Side-chain changes in a nanobody against a Nannocystis S1 domain protein

The site on this S1 RNA-binding domain-containing protein from Nannocystis poses a mixed chemical problem. Exposed prolines and aliphatic side chains lie beside an aspartate and several basic residues, so a binder must cover nonpolar surface without leaving nearby charges and backbone groups short of partners.

Target sequence: MSEDTSLSVARADLIGERVLARVTRVEHYGLYLRHEDIAILVLIPDVSLEPIDLRARYRVGDEVEVRIVRYVAEHGLFKGSLVA

Starting nanobody: QVQLVESGGGSVQAGGSLRLSCAASGKTSRIKLMGWFRQAPGKEREGVAALLTGSGFAYYADSVKGRFTVSLDNAKNTVYLQMNSLKPEDTALYYCAAFPRSSSSSSDPDDYDYWGQGTQVTVSA

Predicted starting complex, target first:
Amino acid sequence: MSEDTSLSVARADLIGERVLARVTRVEHYGLYLRHEDIAILVLIPDVSLEPIDLRARYRVGDEVEVRIVRYVAEHGLFKGSLVA
Amino acid sequence: QVQLVESGGGSVQAGGSLRLSCAASGKTSRIKLMGWFRQAPGKEREGVAALLTGSGFAYYADSVKGRFTVSLDNAKNTVYLQMNSLKPEDTALYYCAAFPRSSSSSSDPDDYDYWGQGTQVTVSA
């Protein structure tokens, strides 16, 4: 059941790219998004340069454009940014 | 590089209070969000409280609003979690975390998230 060297290698092509992703979960500290088979986390400092209440601004199902920053293997997800 | 050291965990009876501390050291200037996560046995880690290091603006999980307060002492680079009115459901290993704002470089090591080793909080009925 080990995998996912091939998944992270196959999707390293997305690092640096902007993709359209859908909000899957809204937490107080960040947004969880999905693009195809990858999960993406955007923390508040990467959502807005100003303080923001994520639960007031986003709903599950919303589409957002996100830049893929890097893969975080220990959590099985990518980090993203809406501000850069 | 940033190191996070938690302290202040322990055992209390329901209704009691504890104060957790998380001292940050190292290259902390890029850290823009600091906060607390917790994990109970058999459950996924969940966010508890966080704050923006610049403004002090704080964010809370619904389950802890009104009972927990997160704060920051900028001079000491230390974030605190004051936990009041504790319930058995608050029993967990509590982790401090620190997050930078991402740079334009995808591989900048200063963009990494940092986590402490955790401090146990046990609330008995």
């Amino acid at each position: 059941m080990s995998e996912d060297t091939s998944l992270s290698v196959a999707r390293a092509d997305l690092i640096g790219e902007r993709v359209l992703a859908r909000v899957t979960r809204v937490e107080h500290y960040g947004l969880y998004l999905r693009h195809e088979d990858i999960a993406i986390l955007v923390l508040i400092p990467d959502v807005s340069l100003e303080p923001i209440d994520l639960r007031a601004r986003y709903r599950v199902g919303d589409e957002v454009e996100v830049r893929i920053v890097r893969y975080v293997a220990e959590h099985g997800l990518f980090k993203g940014s809406l501000v850069a | 590089q940033v190191q996070l050291v938690e302290s202040g965990g322990g055992s209390v009876q329901a209704g009691g209070s504890l104060r957790l501390s998380c001292a940050a050291s190292g290259k902390t200037s890029r850290i823009k969000l600091m906060g607390w996560f917790r994990q109970a046995p058999g459950k996924e880690r969940e966010g508890v409280a966080a704050l923006l290091t610049g403004s002090g603006f704080a964010y809370y999980a619904d389950s802890v609003k009104g009972r927990f307060t997160v704060s920051l002492d900028n001079a000491k680079n230390t974030v605190y979690l004051q936990m009041n009115s504790l319930k058995p459901e608050d029993t967990a290993l509590y982790y401090c975390a620190a997050f930078p704002r991402s740079s334009s470089s995808s591989s900048d090591p200063d963009d990494y998230d940092y986590w402490g080793q955790g401090t146990q909080v046990t609330v008995s009925a």

Numbering is sequential along each chain rather than by an antibody scheme. All structures and outcomes here are computational, with each verdict coming from a prediction and none from an assay.

Initially, the nanobody's CDR1 rests on target Pro45, CDR2 meets His28, Ile44, Pro51 and Ile52, and CDR3 spans Leu43, Pro45, Asp46, Leu49 and a strand surface bearing Arg67, Val69, Arg70 and Lys79. Each step mutates the baseline, the best design so far, and only improvements are carried forward. Mutated residues always belong to the binder.

Step 1 changes Arg101 to Lys in CDR3. The variant is predicted to bind more avidly than the starting design, and becomes the baseline. Lysine gives up arginine's hydrogen bond to the target's Pro45 backbone but still lies against Pro45 and Leu49, while binder Lys32 also reaches Leu49. The added nonpolar contact may offset the lost bond.

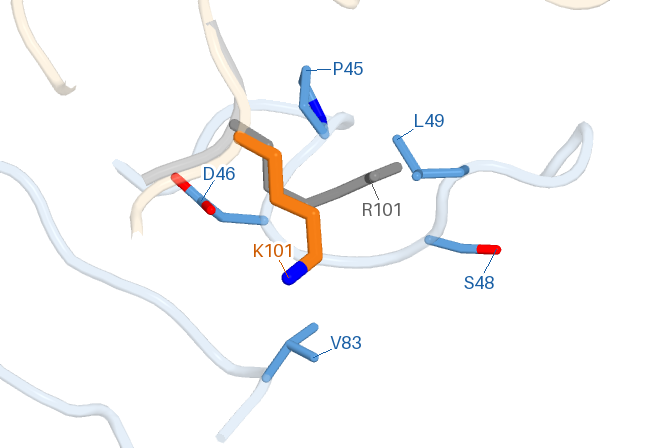
Arg101 to Lys near target Pro45, Asp46 and Leu49, with the old side chain gray, the new one orange and target residues blue. Here and below, any dashes link polar atoms that lie close in one sampled model; the text goes by what most predictions agree on, which may be fewer bonds.

Step 2 concerns Phe57 to Arg in CDR2, which is predicted to hurt binding. Both side chains rest on target Pro51. Elsewhere, binder Leu52 gains target Ile44, but Lys32 and Lys101 lose Leu49, and binder Lys65 approaches the like charge of target Arg55. These indirect changes may account for the decline.

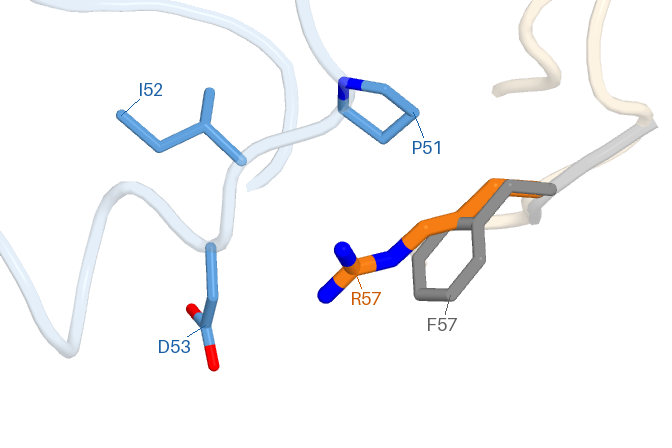
Phe57 to Arg near target Pro51, Ile52 and Asp53.

Step 3 combines Ser55 to Pro and Phe57 to Met in CDR2 with Lys101 to Pro and Ser105 to Arg in CDR3. Predicted affinity sinks far below the baseline. Pro55 and Met57 contact target Pro51, and Arg105 finds no steady partner. Pro101 abandons target Pro45 and Leu49 and only grazes Asp46. Proline's short reach is a plausible cause, though the mutations cannot be separated.

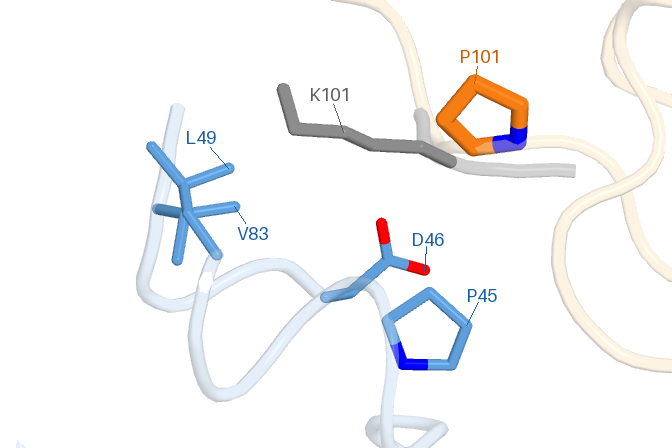
Lys101 to Pro near target Pro45, Asp46 and Leu49.

With Tyr59 to Leu in CDR2 and Tyr112 to Asp in CDR3, step 4 has diminished computed affinity. Leu59 still meets target His28 and Ile44 but has no hydroxyl to bond to the Ile52 backbone. Asp112, despite its complementary charge, scarcely reaches target Arg70, on which the tyrosine rested. Contact with Leu49 also lapses, and any of these losses could contribute.

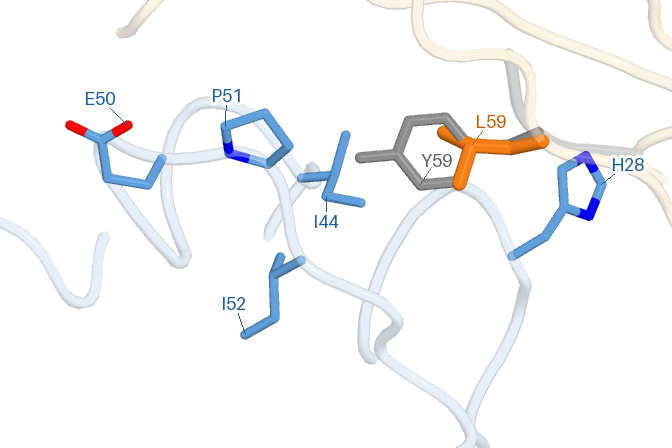
Tyr59 to Leu near target His28, Ile44 and Ile52.

The set in step 5 is Phe57 to Arg in CDR2 with Lys101 to Arg, Ser102 to Met and Ser104 to Gln in CDR3. It outperforms the baseline in the prediction and replaces it. Arg101 restores the hydrogen bond to the target's Pro45 backbone. Met102 forfeits serine's side-chain bond to target Asp46 but keeps the backbone bond and lies across Asp46 and Val69. Arg57 stays on target Pro51, and Gln104 remains marginal at Arg67. Binder Leu52 and Tyr59 add contacts with Ile44 and Ile52, respectively. Broader packing may explain the gain, which belongs to the whole set.

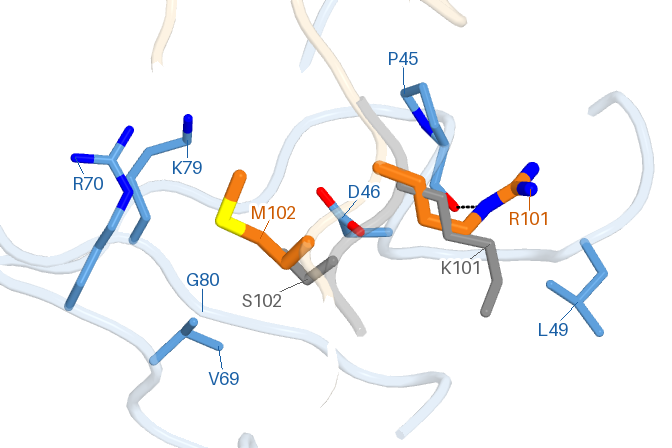
Ser102 to Met and Lys101 to Arg near target Pro45, Asp46, Leu49 and Val69.

Step 6 makes Thr53 to Lys and Arg57 to Lys in CDR2, plus Phe99 to Tyr and Tyr112 to Ile in CDR3. The variant is expected to bind far less avidly than the baseline. Position 53 remains without a steady partner, Tyr99 keeps target Leu43, and Ile112 keeps Arg70. Only Lys57 loosens, from target Pro51, which seems too little to explain so large a drop.

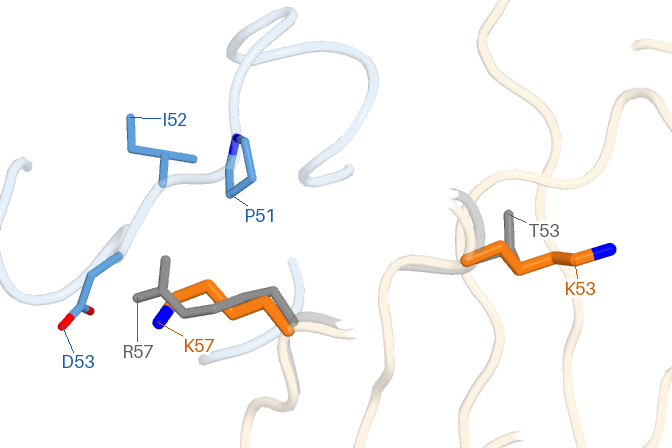
Arg57 to Lys and Thr53 to Lys near target Pro51, Ile52 and Asp53.

Step 7 returns to Arg101 to Lys, which is now predicted to hurt binding. Lysine loses the backbone bond and the packing on target Pro45 and Leu49, retaining only a faint contact with Asp46. In step 1 it held both nonpolar partners, so its value appears to depend on whether the surrounding residues let it stay there.

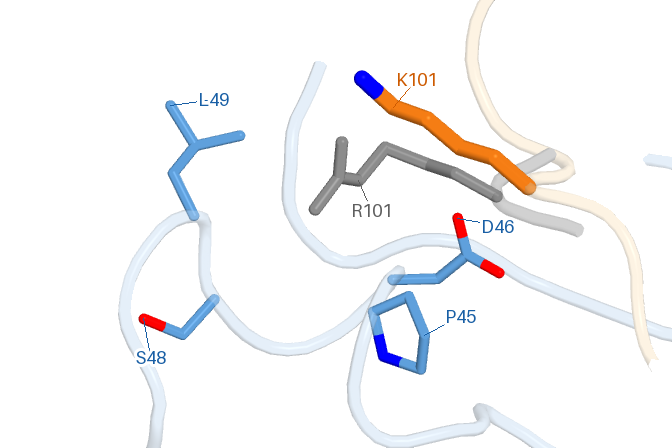
Arg101 to Lys near target Pro45, Asp46, Ser48 and Leu49.

In step 8, Leu52 to Tyr in CDR2, predicted affinity falls far below the baseline. Tyrosine touches the same target residues as leucine, Ile44, Pro45 and Pro51, so local contacts do not explain the result. Binder Tyr112 leaves target Arg70 and Gln104 reaches Ala84, suggesting that the larger ring shifts how the nanobody sits.

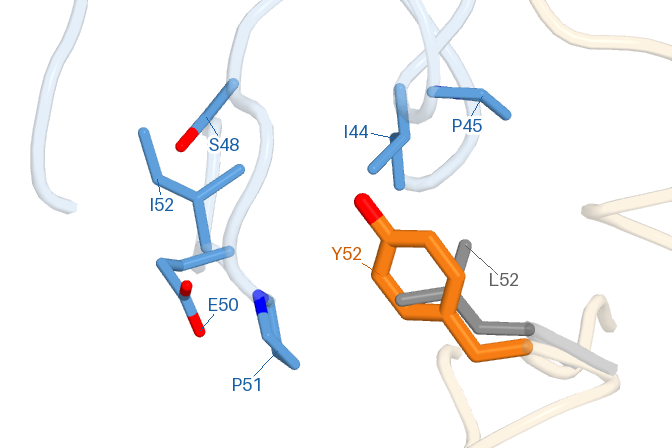
Leu52 to Tyr near target Ile44, Pro45 and Pro51.

With Leu33 to Ile in CDR1 and Arg101 to Val in CDR3, step 9 has greatly diminished computed affinity. No reliable binding arrangement emerges, so new contacts cannot be assigned. Both original residues lie against target Pro45. Beta-branched replacements may fit it poorly, and valine lacks arginine's reach and hydrogen-bonding group.

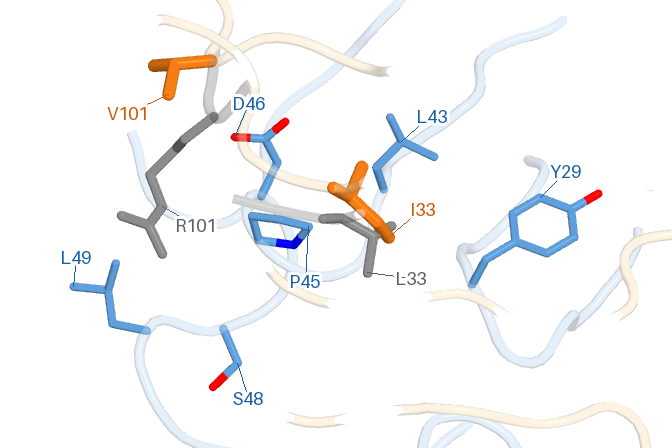
Leu33 to Ile and Arg101 to Val near target Leu43, Pro45 and Leu49.

The set in step 10 is Ser55 to Asn in CDR2 with Arg101 to Phe, Gln104 to Ser and Asp113 to Ile in CDR3. It underperforms the baseline by a wide predicted margin, and its placement on the target is uncertain. Ser55 and Gln104 were peripheral, whereas Arg101 bonded to the target's Pro45 backbone and Asp113 formed a salt bridge with Lys79. The nonpolar replacements can make neither interaction, a possible reason for the fall.

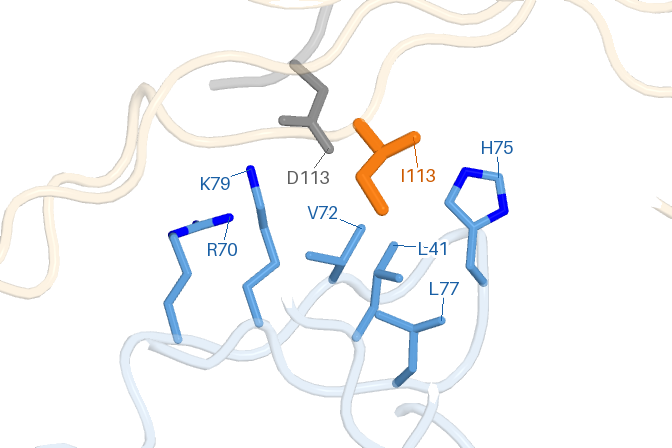
Asp113 to Ile near target Arg70, His75 and Lys79.

Step 11 pairs Leu52 to Tyr with Ser103 to His in CDR3. The variant is predicted to bind far less avidly than the baseline. Tyr52 keeps target Pro51 but loses Ile44 and Pro45, and binder Tyr112 again leaves Arg70. His103 lacks serine's backbone bond to target Arg67 and only brushes Val69. Since Tyr52 alone gives a large drop, the histidine's share is unknown.

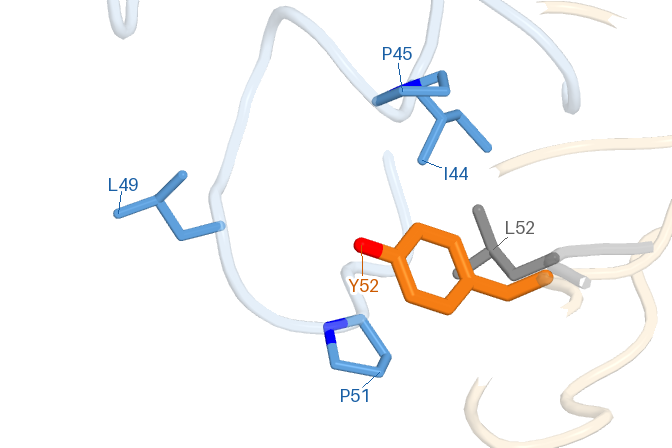
Leu52 to Tyr near target Ile44, Pro45, Leu49 and Pro51.

Step 12 concerns Gln104 to Glu and Tyr112 to Gln in CDR3, which together are predicted to help binding and become the baseline. Glu104 stays at the fringe of target Arg67 and grazes Ala84, while Gln112 gives up most of tyrosine's contact with Arg70. The contacts do not explain the gain. Added negative charge near a basic surface may help, although no new salt bridge appears.

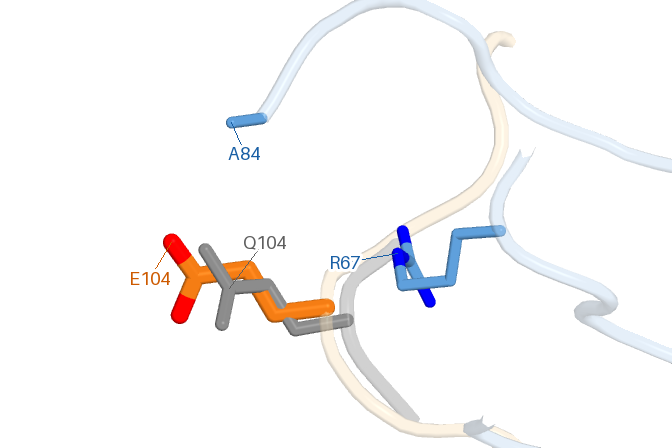
Gln104 to Glu near target Arg67 and Ala84.

Step 13 restores two starting residues, Arg57 to Phe and Met102 to Ser. Modelled affinity sinks below the baseline. Phe57 keeps target Pro51. Ser102 regains its side-chain bond to target Asp46 and still meets Val69, but loses the packing that methionine by now makes on Asp46, Arg70 and Lys79. Binder Leu52 also leaves Ile44 and Pro45. New polar contacts from binder Asp111 and Asp113 to Arg70 apparently do not compensate.

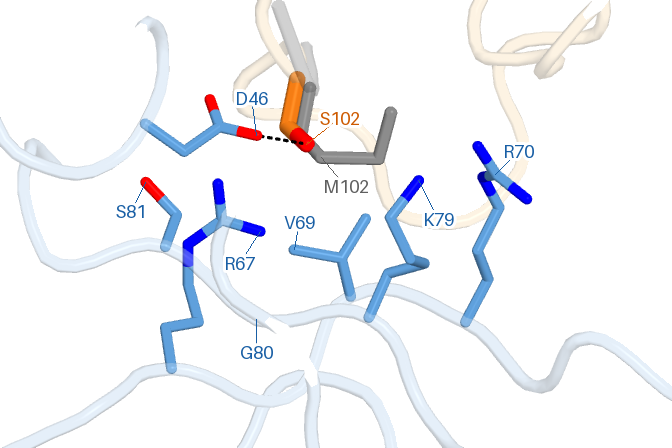
Met102 to Ser near target Asp46, Val69, Arg70 and Lys79.

With Phe99 to Lys in CDR3, step 14 has sharply diminished computed affinity and yields no dependable model of the complex. Phenylalanine covered target Leu43. Lysine removes the ring and offers a charge to a nonpolar partner, which probably makes burial costly.

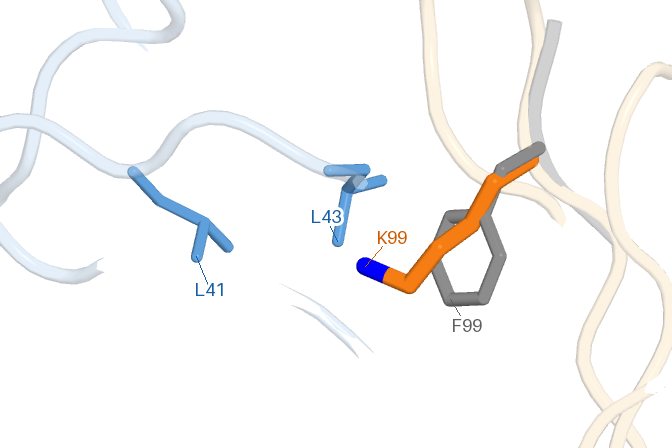
Phe99 to Lys near target Leu41 and Leu43, with the variant laid onto the earlier design's pose.

The set in step 15, Met34 to Phe in CDR1 and Phe99 to Asp, falls far short of the baseline in the prediction, again without a trustworthy placement. Met34 had no steady target contact, though its replacement could disturb the nanobody itself. Asp99 is consistent with target Leu43 disfavoring a charged neighbor of either sign, but is not tested alone.

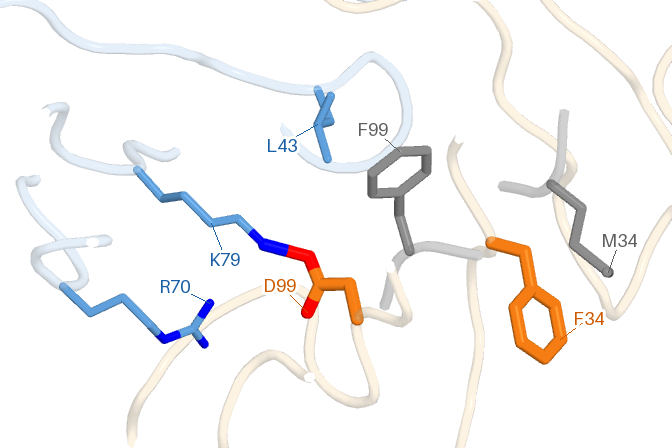
Phe99 to Asp and Met34 to Phe, shown with target Leu43, Arg70 and Lys79.

Step 16 makes Leu52 to Val and Ser105 to Ile. The variant is expected to bind less avidly than the baseline. The shorter Val52 loses target Pro51 and hardly reaches Ile44 and Pro45, while position 105 remains marginal at Val69. Binder Tyr59 and Arg101 also lose packing on Ile52 and Leu49, respectively. Valine may underfill a space that tyrosine overfills.

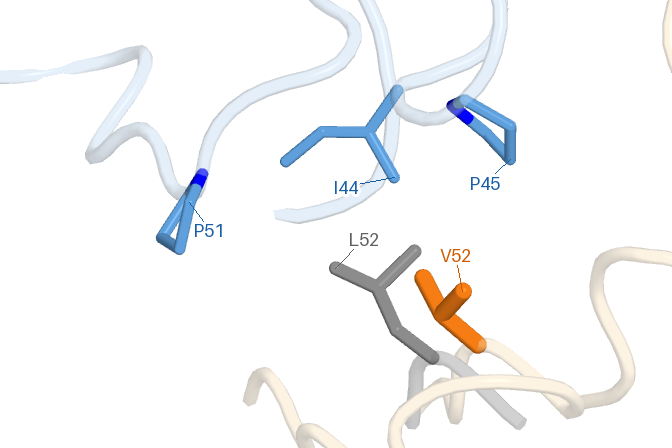
Leu52 to Val near target Ile44, Pro45 and Pro51.

Step 17 concerns Lys32 to Leu in CDR1 and Asp111 to Tyr in CDR3, together predicted to hurt binding severely. Leu32 keeps target Pro45, and Tyr111 makes a backbone bond to Arg70, which aspartate only grazed. However, the unmutated Arg101 loses its hydrogen bond and its packing on Pro45 and Leu49, a displacement that may outweigh the new contact.

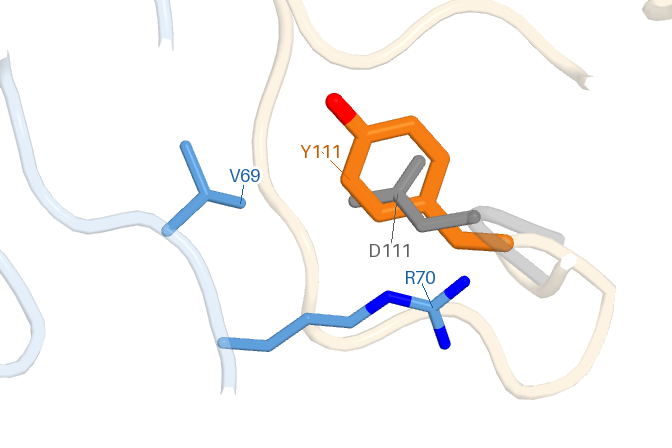
Asp111 to Tyr near target Val69 and Arg70.

Step 18 combines Met34 to Phe with Pro100 to Val, Arg101 to Lys and Met102 to Ser in CDR3. Predicted affinity drops far below the baseline. Phe34 has no steady target contact and Val100 remains peripheral. Lys101 only skims target Pro45 and Leu49, Ser102 trades methionine's broad packing for a bond to Asp46, and binder Arg57 leaves Pro51. Binder Asp111 and Asp113 gain salt bridges to target Arg70, which again seem a poor substitute for packing.

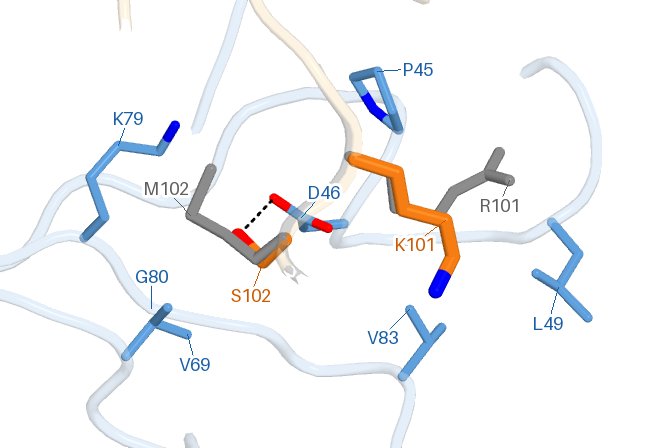
Met102 to Ser and Arg101 to Lys near target Pro45, Asp46, Leu49, Val69 and Lys79.

The best design overall comes from step 12. It carries Phe57 to Arg, Ser102 to Met, Ser104 to Glu and Tyr112 to Gln, with Arg101 restored. It is predicted to bind far better than the starting nanobody, and its interface is modelled with confidence.

Final nanobody: QVQLVESGGGSVQAGGSLRLSCAASGKTSRIKLMGWFRQAPGKEREGVAALLTGSGRAYYADSVKGRFTVSLDNAKNTVYLQMNSLKPEDTALYYCAAFPRMSESSSDPDDQDYWGQGTQVTVSA

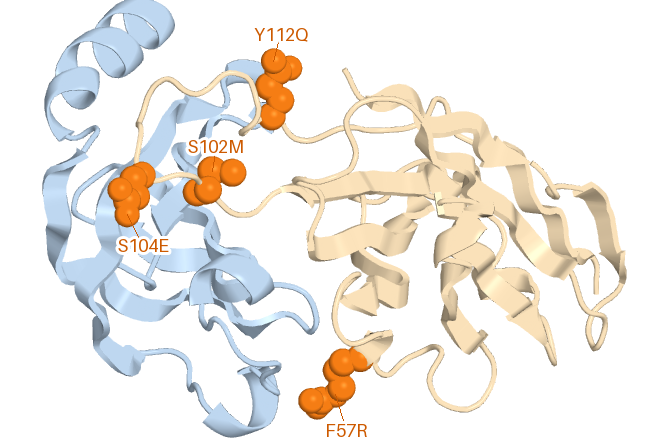
The final complex, with the target pale blue, the binder pale orange and side chains that differ from the start as orange spheres.

The predictions favor close coverage of the target's nonpolar patch from Leu43 to Pro51. On the binder, this means phenylalanine at 99 against Leu43, a leucine-sized side chain at 52 against Ile44, Pro45 and Pro51, and Lys32 and Leu33 on Pro45. Position 101 needs a long side chain that stays on Pro45 and Leu49, with arginine preferred in the later baseline. Met102, spanning Asp46, Val69, Arg70 and Lys79, and Arg57, on Pro51, are favored in combination, and Arg57 alone is not.

The favored designs also keep polar links from binder Tyr59 to the Ile52 backbone, from the backbone at 102 and 103 to Asp46 and Arg67, from Asp62 to Arg55 and from Asp113 to Lys79. Glu104 and Gln112 are favored as a pair at the basic edge. The predictions argue against charge at 99, tyrosine at 52 and, less directly, valine at 52 or short or nonpolar residues at 101, and against trading packing for extra bonds to target Arg70.